Substitutions in a minibinder against thioredoxin

The target was thioredoxin from the thioautotrophic gill symbiont of Bathymodiolus thermophilus.

Target sequence: MAVLELNKSNFDDTIQKNDIVVLDFWAPWCGPCKQFAPTYDAVSEKISDVVFAKINTEDEQELGAQFQIRSIPTLMIFREQIAIFSQPGALSGADLEAVIKKAQELDMDKVREEIAKNQKDG

Starting binder: GKSKSSSLISRQIKNLPTVQLYYAETFIESDDDDSVESLAFFILALNTAYQQLIDAAEENGDDEEVRKLKKKANYKKEEAIRKLNEKKKEQ

Here is the predicted structure of the unmutated complex.
Amino acid sequence: MAVLELNKSNFDDTIQKNDIVVLDFWAPWCGPCKQFAPTYDAVSEKISDVVFAKINTEDEQELGAQFQIRSIPTLMIFREQIAIFSQPGALSGADLEAVIKKAQELDMDKVREEIAKNQKDG
Amino acid sequence: GKSKSSSLISRQIKNLPTVQLYYAETFIESDDDDSVESLAFFILALNTAYQQLIDAAEENGDDEEVRKLKKKANYKKEEAIRKLNEKKKEQ
Repeated sequence: MAVLELNKSNFDDTIQKNDIVVLDFWAPWCGPCKQFAPTYDAVSEKISDVVFAKINTEDEQELGAQFQIRSIPTLMIFREQIAIFSQPGALSGADLEAVIKKAQELDMDKVREEIAKNQKDG
Repeated sequence: GKSKSSSLISRQIKNLPTVQLYYAETFIESDDDDSVESLAFFILALNTAYQQLIDAAEENGDDEEVRKLKKKANYKKEEAIRKLNEKKKEQ
């Protein structure tokens, strides 16, 4: 079982306990979401040190609203409990792998510096 | 906390455009062997982040910040597109 189903009861724990979590926001009525699912599953089996999760927006309407999900599929990535990426649309397997590789390489000290500058200004 | 001012998800959404901007710029500026298609995807991610920052500044009524963000976004987009076009010629 490579892809974890997330809901409001396990969301916080999953983010807290894992370095990188990739999220696929989807719905059963969404054709493009279902077309993307095989690609998402395949990449999840190739990358073992990253948690791949999915959120059914029909079942988790509050999470979808809190994340301001306006279209599906939407891919989101957390690293070190920080949301670093959110992009509507399905990705090719190659693009998904590239996005994850860059998420693994990201300098999180500089990310935290950028966040600190944003809070200081605003 | 579940108050409006302390929502953990709300804080993540507030910071996301700034973080995504840095994330996308790191990819675009790298000399990795990424494909033309991957570079184009990260340019899209850069544009999404800038638009979210502009939208937030507009909601705050901060006209000066809107003008600064639009100018910077246009400059960075043109720079990234030039890099994309150069990479296309190498193929």

All structures, and every gain, loss or lack of change described here, were computational estimates rather than measurements.

1. The first trial changed binder Y to I at position 23 and A to L at position 45. Y23, in helix 1, lay against target I84, F85, K102, A103 and L106 and hydrogen-bonded to the V99 backbone; A45, in helix 2, grazed target F85 and Q87. The pair was predicted to impair binding. L45 met F85, but I23 kept only I84 and L106, suggesting that tyrosine's reach and hydroxyl were missed.

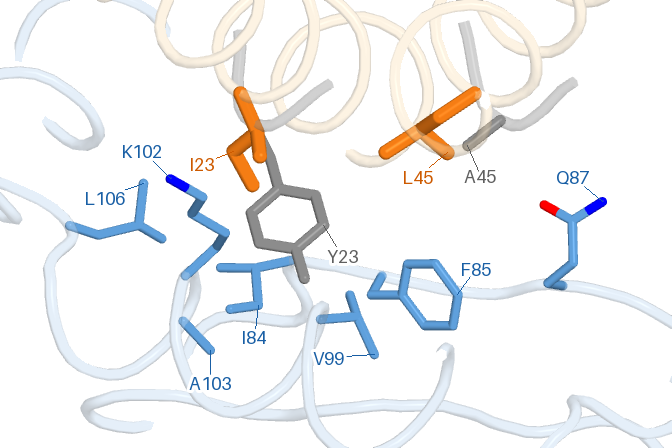
Y to I at 23 and A to L at 45 near target I84, F85 and L106, with old side chains gray, new ones orange and target residues blue. These views use one predicted model apiece and draw its polar contacts as dashes; the text counts only contacts that most of the models share.

2. The starting design next received Q to L at position 12 and E to K at position 37. Q12 contacted target F78 and I82 and hydrogen-bonded to the Q81 and A83 backbones, while E37 skimmed target D95. The predicted effect was neutral. L12 found target F11 and I15, perhaps offsetting the lost side-chain hydrogen bonds, and K37 made no lasting contact.

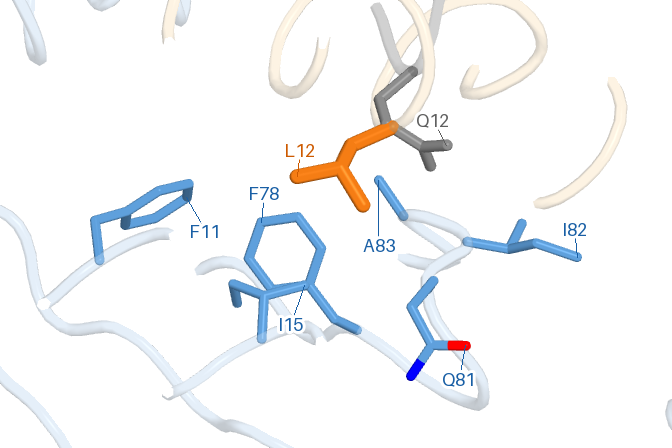
Q to L at 12, with target F11, I15, F78 and A83.

3. A to S at position 45 accompanied T to Y at position 48, whose threonine hydrogen-bonded to target Q87. This variant scored level with the incumbent. S45 remained peripheral, and Y48 rested on target Q87 and P88, apparently an even exchange for the bond.

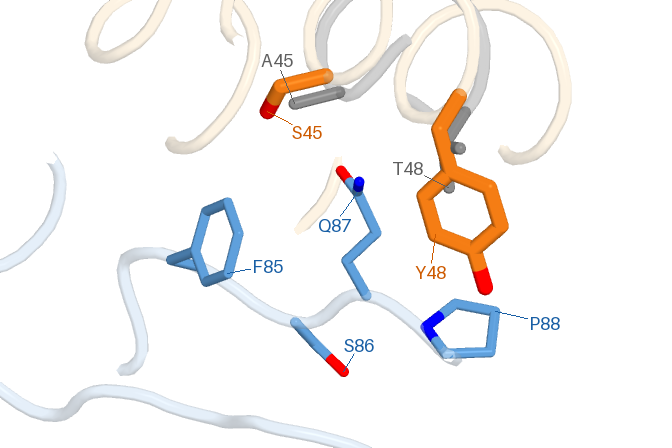
T to Y at 48 and A to S at 45, with target F85, Q87 and P88.

4. E to Q at position 37, beside target D95, was combined with T to M at position 48, beside target Q87. Little change in binding was expected. Q37 still only brushed D95 and M48 leaned on target P88, again suggesting that the threonine's hydrogen bond was dispensable.

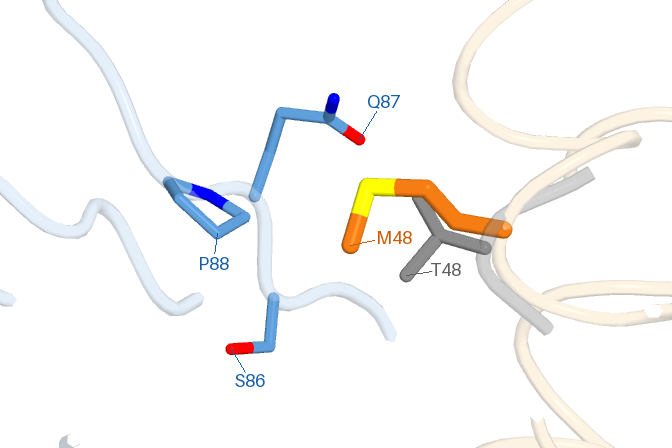
T to M at 48, with target S86, Q87 and P88.

5. The substitutions were Y to R at position 22 and A to M at position 45. Y22 covered target L106, K110, V111 and E114, and A45 lay just off F85. The result was expected to be a weaker binder. M45 reached F85, but R22 scarcely engaged the target. A ring probably suited that partly nonpolar patch better than a flexible cation, although M45 may have contributed.

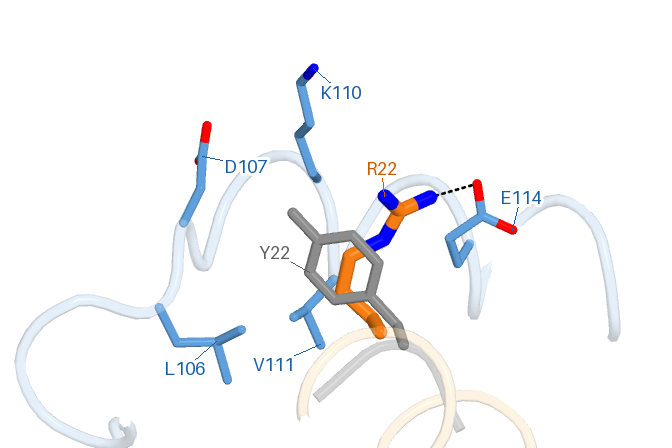
Y to R at 22, with target L106, K110, V111 and E114.

6. This trial introduced S to V at position 38 and D to N at position 55. S38 hydrogen-bonded to target D95; D55 had no stable partner. The pair was predicted to improve binding and became the incumbent. V38 packed against D95, binder A45 settled onto target F85 and Q87, and N55 stayed free. Helix 2 may have seated better, or removing a negative charge may have suited the acidic target; the two effects were not separated.

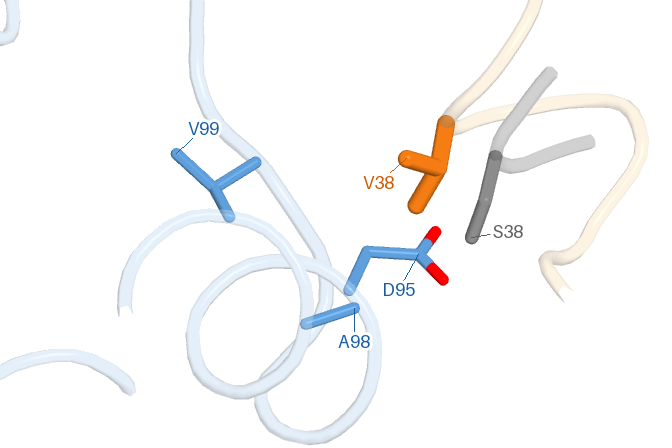
S to V at 38, with target D95, A98 and V99.

7. E to K at position 37 was paired with V to F at position 38. Both original residues adjoined target D95, E37 as a like charge and V38 through packing. The variant scored far below the incumbent. K37 formed a salt bridge with D95 and F38 touched target D95 and A98, yet hydrogen bonds from binder Q20 to target Q87 and binder S35 to D95 disappeared. Because K37 had been tolerated in trial 2, the bulky ring was the likelier cause.

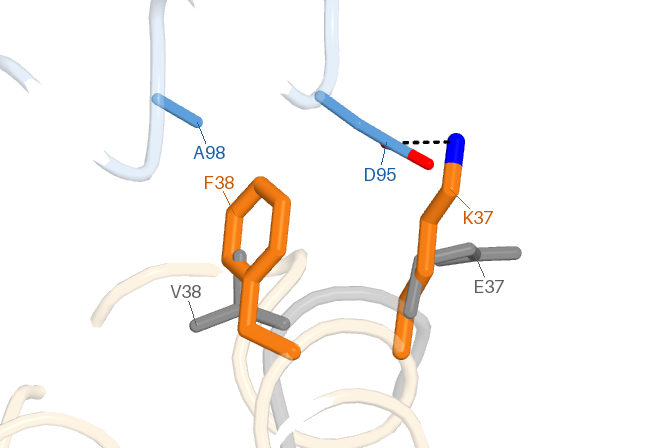
V to F at 38 and E to K at 37, with target D95 and A98 and the old binder superposed on the new pose.

8. V to K at position 38 and F to H at position 41 replaced the valine on target D95 and a ring lying across target F85, Q87 and L91. Together they were predicted to be strongly deleterious. K38 only grazed target A98, and H41 left its patch to hydrogen-bond with D95. The Q20 and S35 bonds were again lost. Polar groups evidently substituted poorly for this nonpolar packing.

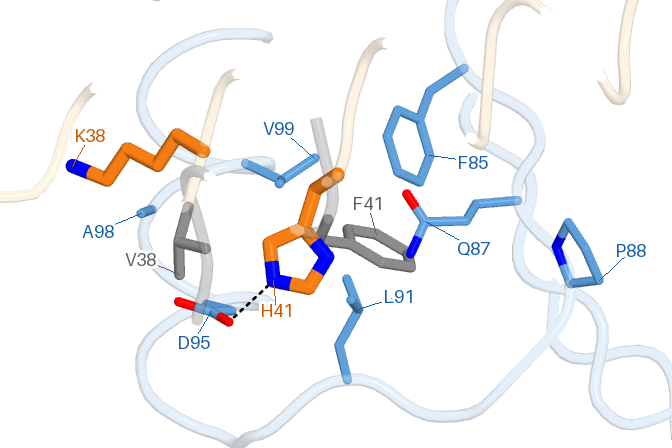
F to H at 41 and V to K at 38, with target F85, L91, D95 and A98.

9. L to Y at position 8 came with A to I at position 45. L8 lightly touched target D12, and A45 sat on target F85 and Q87. The changes were expected neither to help nor to hurt. Y8 reached target F11 and F78 and bonded to the Q81 backbone, while I45 kept F85. Losses elsewhere, including binder F42 against F85, may have cancelled these gains.

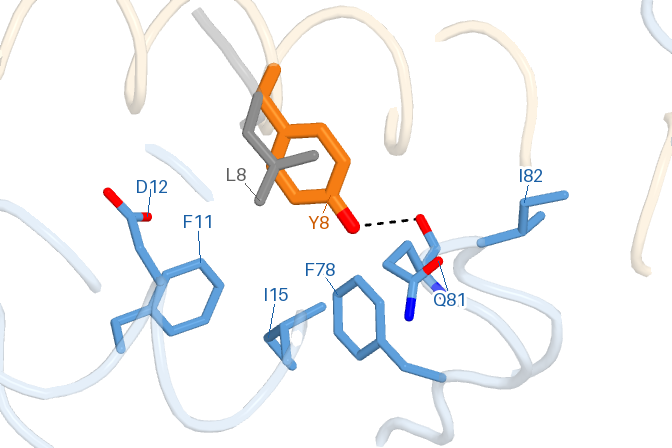
L to Y at 8, with target F11, F78 and Q81.

10. Helix 1 received Q to M at position 12 and V to A at position 19. Q12 still bonded to the target backbone near F78, and V19 contacted target I82, I84, V111 and I115. The variant was expected to be a stronger binder and replaced the incumbent. M12 nestled among target F11, F67, F78 and A83. A19 retained only I84, while binder T18 gained target I115 and Y23 regained I84. Flexible methionine plausibly fitted the aromatic pocket, including F67, which leucine had not reached, but the smaller A19 may also have let the helix settle.

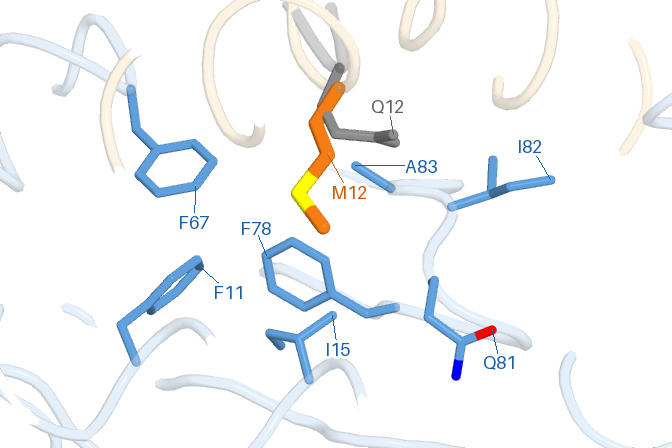
Q to M at 12, with target F11, F67, F78 and A83.

11. T to I at position 26, against target L106, was tested with F to M at position 41, against target F85, Q87 and L91. The outcome was predicted to be neutral. I26 kept L106, and M41 preserved the ring's contacts while adding target G89, suggesting that position 41 needed nonpolar bulk more than aromaticity.

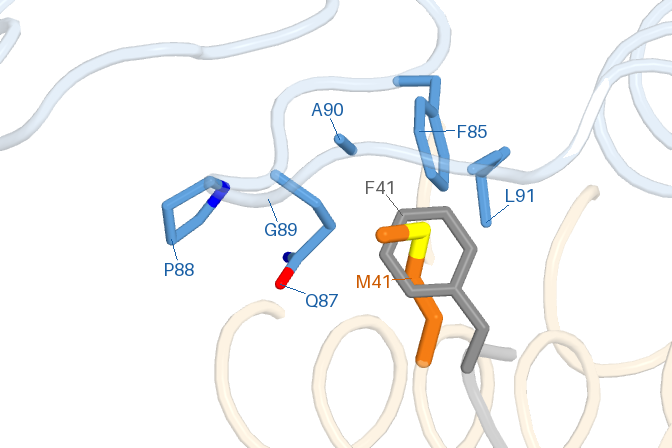
F to M at 41, with target F85, Q87, G89 and L91.

12. F to A at position 41 and A to S at position 45 altered neighboring residues that both rested on target F85. These substitutions were expected to hurt. A41 gave up F85 and L91, and S45 made only glancing contact. Since S45 had been tolerated in trial 3, the missing ring probably mattered more.

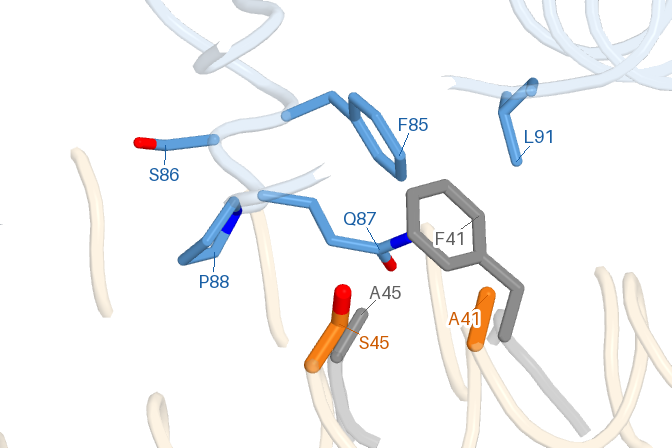
F to A at 41 and A to S at 45, with target F85, Q87 and L91.

13. S to R at position 7 was combined with D to N at position 34. S7 had no persistent contact, and D34, in the loop, brushed target A98 and K102. The pair was predicted to be beneficial and was carried forward. R7 remained unengaged and N34 merely skimmed A98, so contacts did not explain the gain. A more positive net charge was one possibility, although other charge-raising trials had not improved.

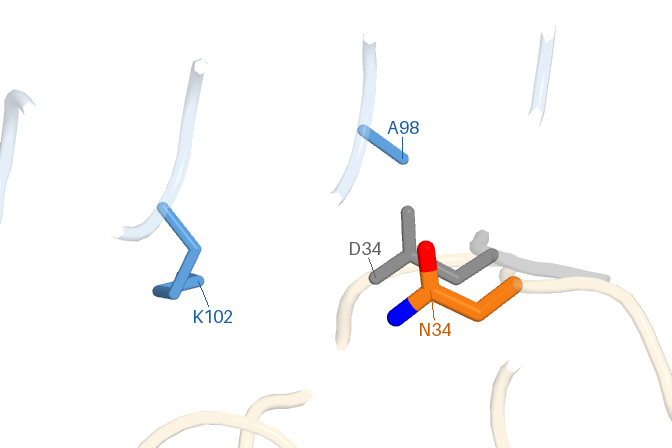
D to N at 34, with target A98 and K102.

14. K to R at position 2 and Q to H at position 52 involved residues without stable target contacts. The variant scored about the same as the incumbent. H52 stayed free, while R2 formed a salt bridge with target E62 but also approached target K8, so attraction and repulsion may have balanced.

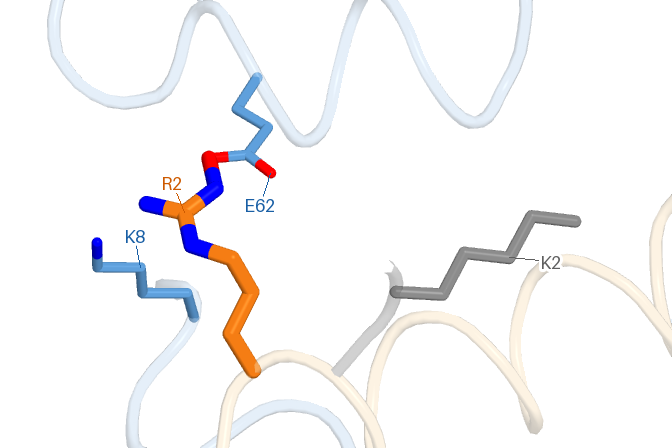
K to R at 2, with target K8 and E62 and the old binder superposed on the new pose.

15. The next substitutions were F to A at position 27, against target K102, and A to M at position 45, against target F85. They were predicted to impair binding. A27 still touched K102 and M45 met F85 and Q87, but binder D32 lost its salt bridge to K102 and binder Q20 no longer packed on F85. Either loss of the ring or crowding by methionine could have been responsible.

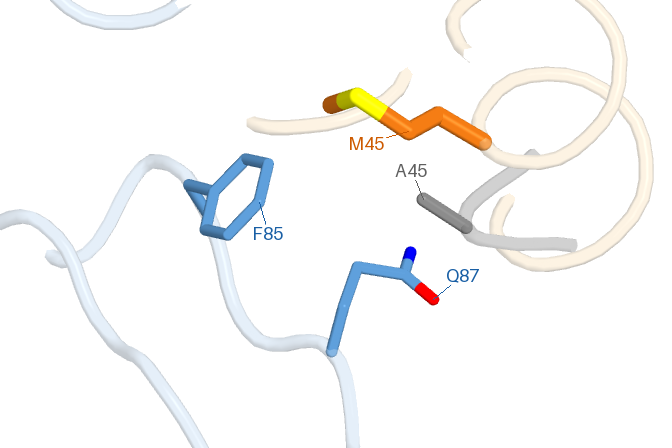
A to M at 45, with target F85 and Q87.

16. I to L at position 9 accompanied A to T at position 49. I9 contacted target F11, Q66 and F67, whereas A49 had no regular partner. This variant scored below the incumbent. L9 kept the same neighbors and T49 gained none, but binder M12 lost target F67 and A45 lost target F85. Altered branching may have disturbed the fit, though the cause remained uncertain.

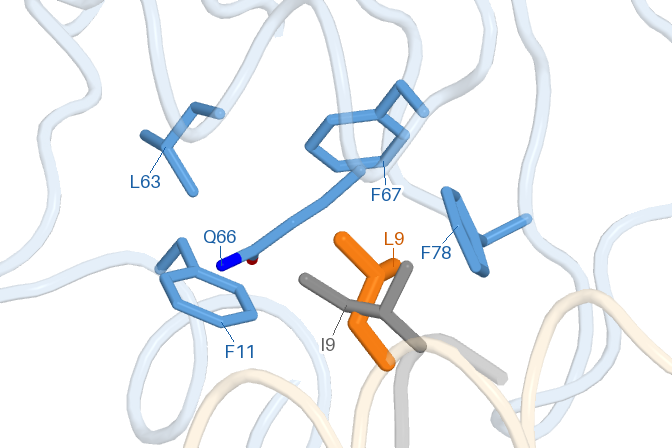
I to L at 9, with target F11, Q66 and F67.

17. S to M at position 5 was tried with E to H at position 37. S5 hydrogen-bonded to target D12, and E37 sat near the like-charged target D95. Binding was predicted to be essentially unchanged. H37 removed that charge pairing and M5 lay on target K8 and F11, but binder M12 lost F11 and F67, possibly offsetting any benefit.

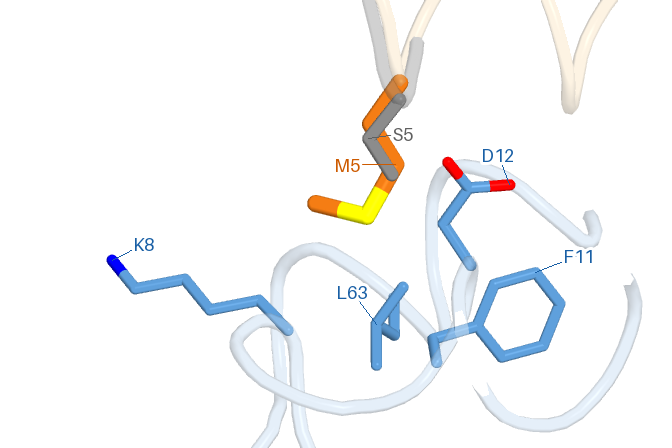
S to M at 5, with target K8, F11 and D12.

The best design overall came from trial 13. It carried S to R at 7, Q to M at 12, V to A at 19, D to N at 34, S to V at 38 and D to N at 55. It scored far above the starting design, and its interface was predicted with confidence.

Final binder: GKSKSSRLISRMIKNLPTAQLYYAETFIESDDDNSVEVLAFFILALNTAYQQLINAAEENGDDEEVRKLKKKANYKKEEAIRKLNEKKKEQ

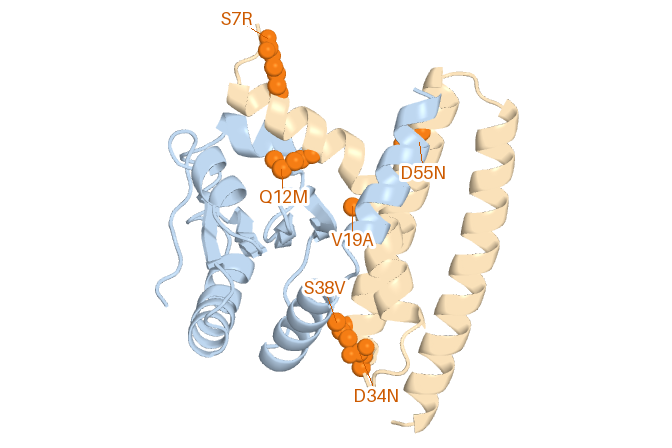
The final complex, with the target pale blue, the binder pale orange and side chains differing from the start as orange spheres.

The predictions favored a largely nonpolar interface, with the caveat that substitutions were always tested in pairs. On helix 1, they favored I9 and M12 at target F11, F67 and F78, a small A19 over target I84, and tyrosines at 22 and 23 around target L106, with Y23 also bonding to the target V99 backbone. Binder L16 and Q20, never varied, held target strand residues A83 to S86, and F27 with D32 flanked target K102. On helix 2, they favored compact valine at 38 and phenylalanine or methionine at 41, over target F85 and L91. Positions 37 and 48 were permissive.

Variants that removed the rings at 22, 23 or 27, put F or K at 38, put A or H at 41, or put leucine at 9 were predicted to bind less well. So were all those with L or M at 45, where A, S and I were tolerated. New salt bridges or extra peripheral contacts gave no predicted advantage in the combinations tried.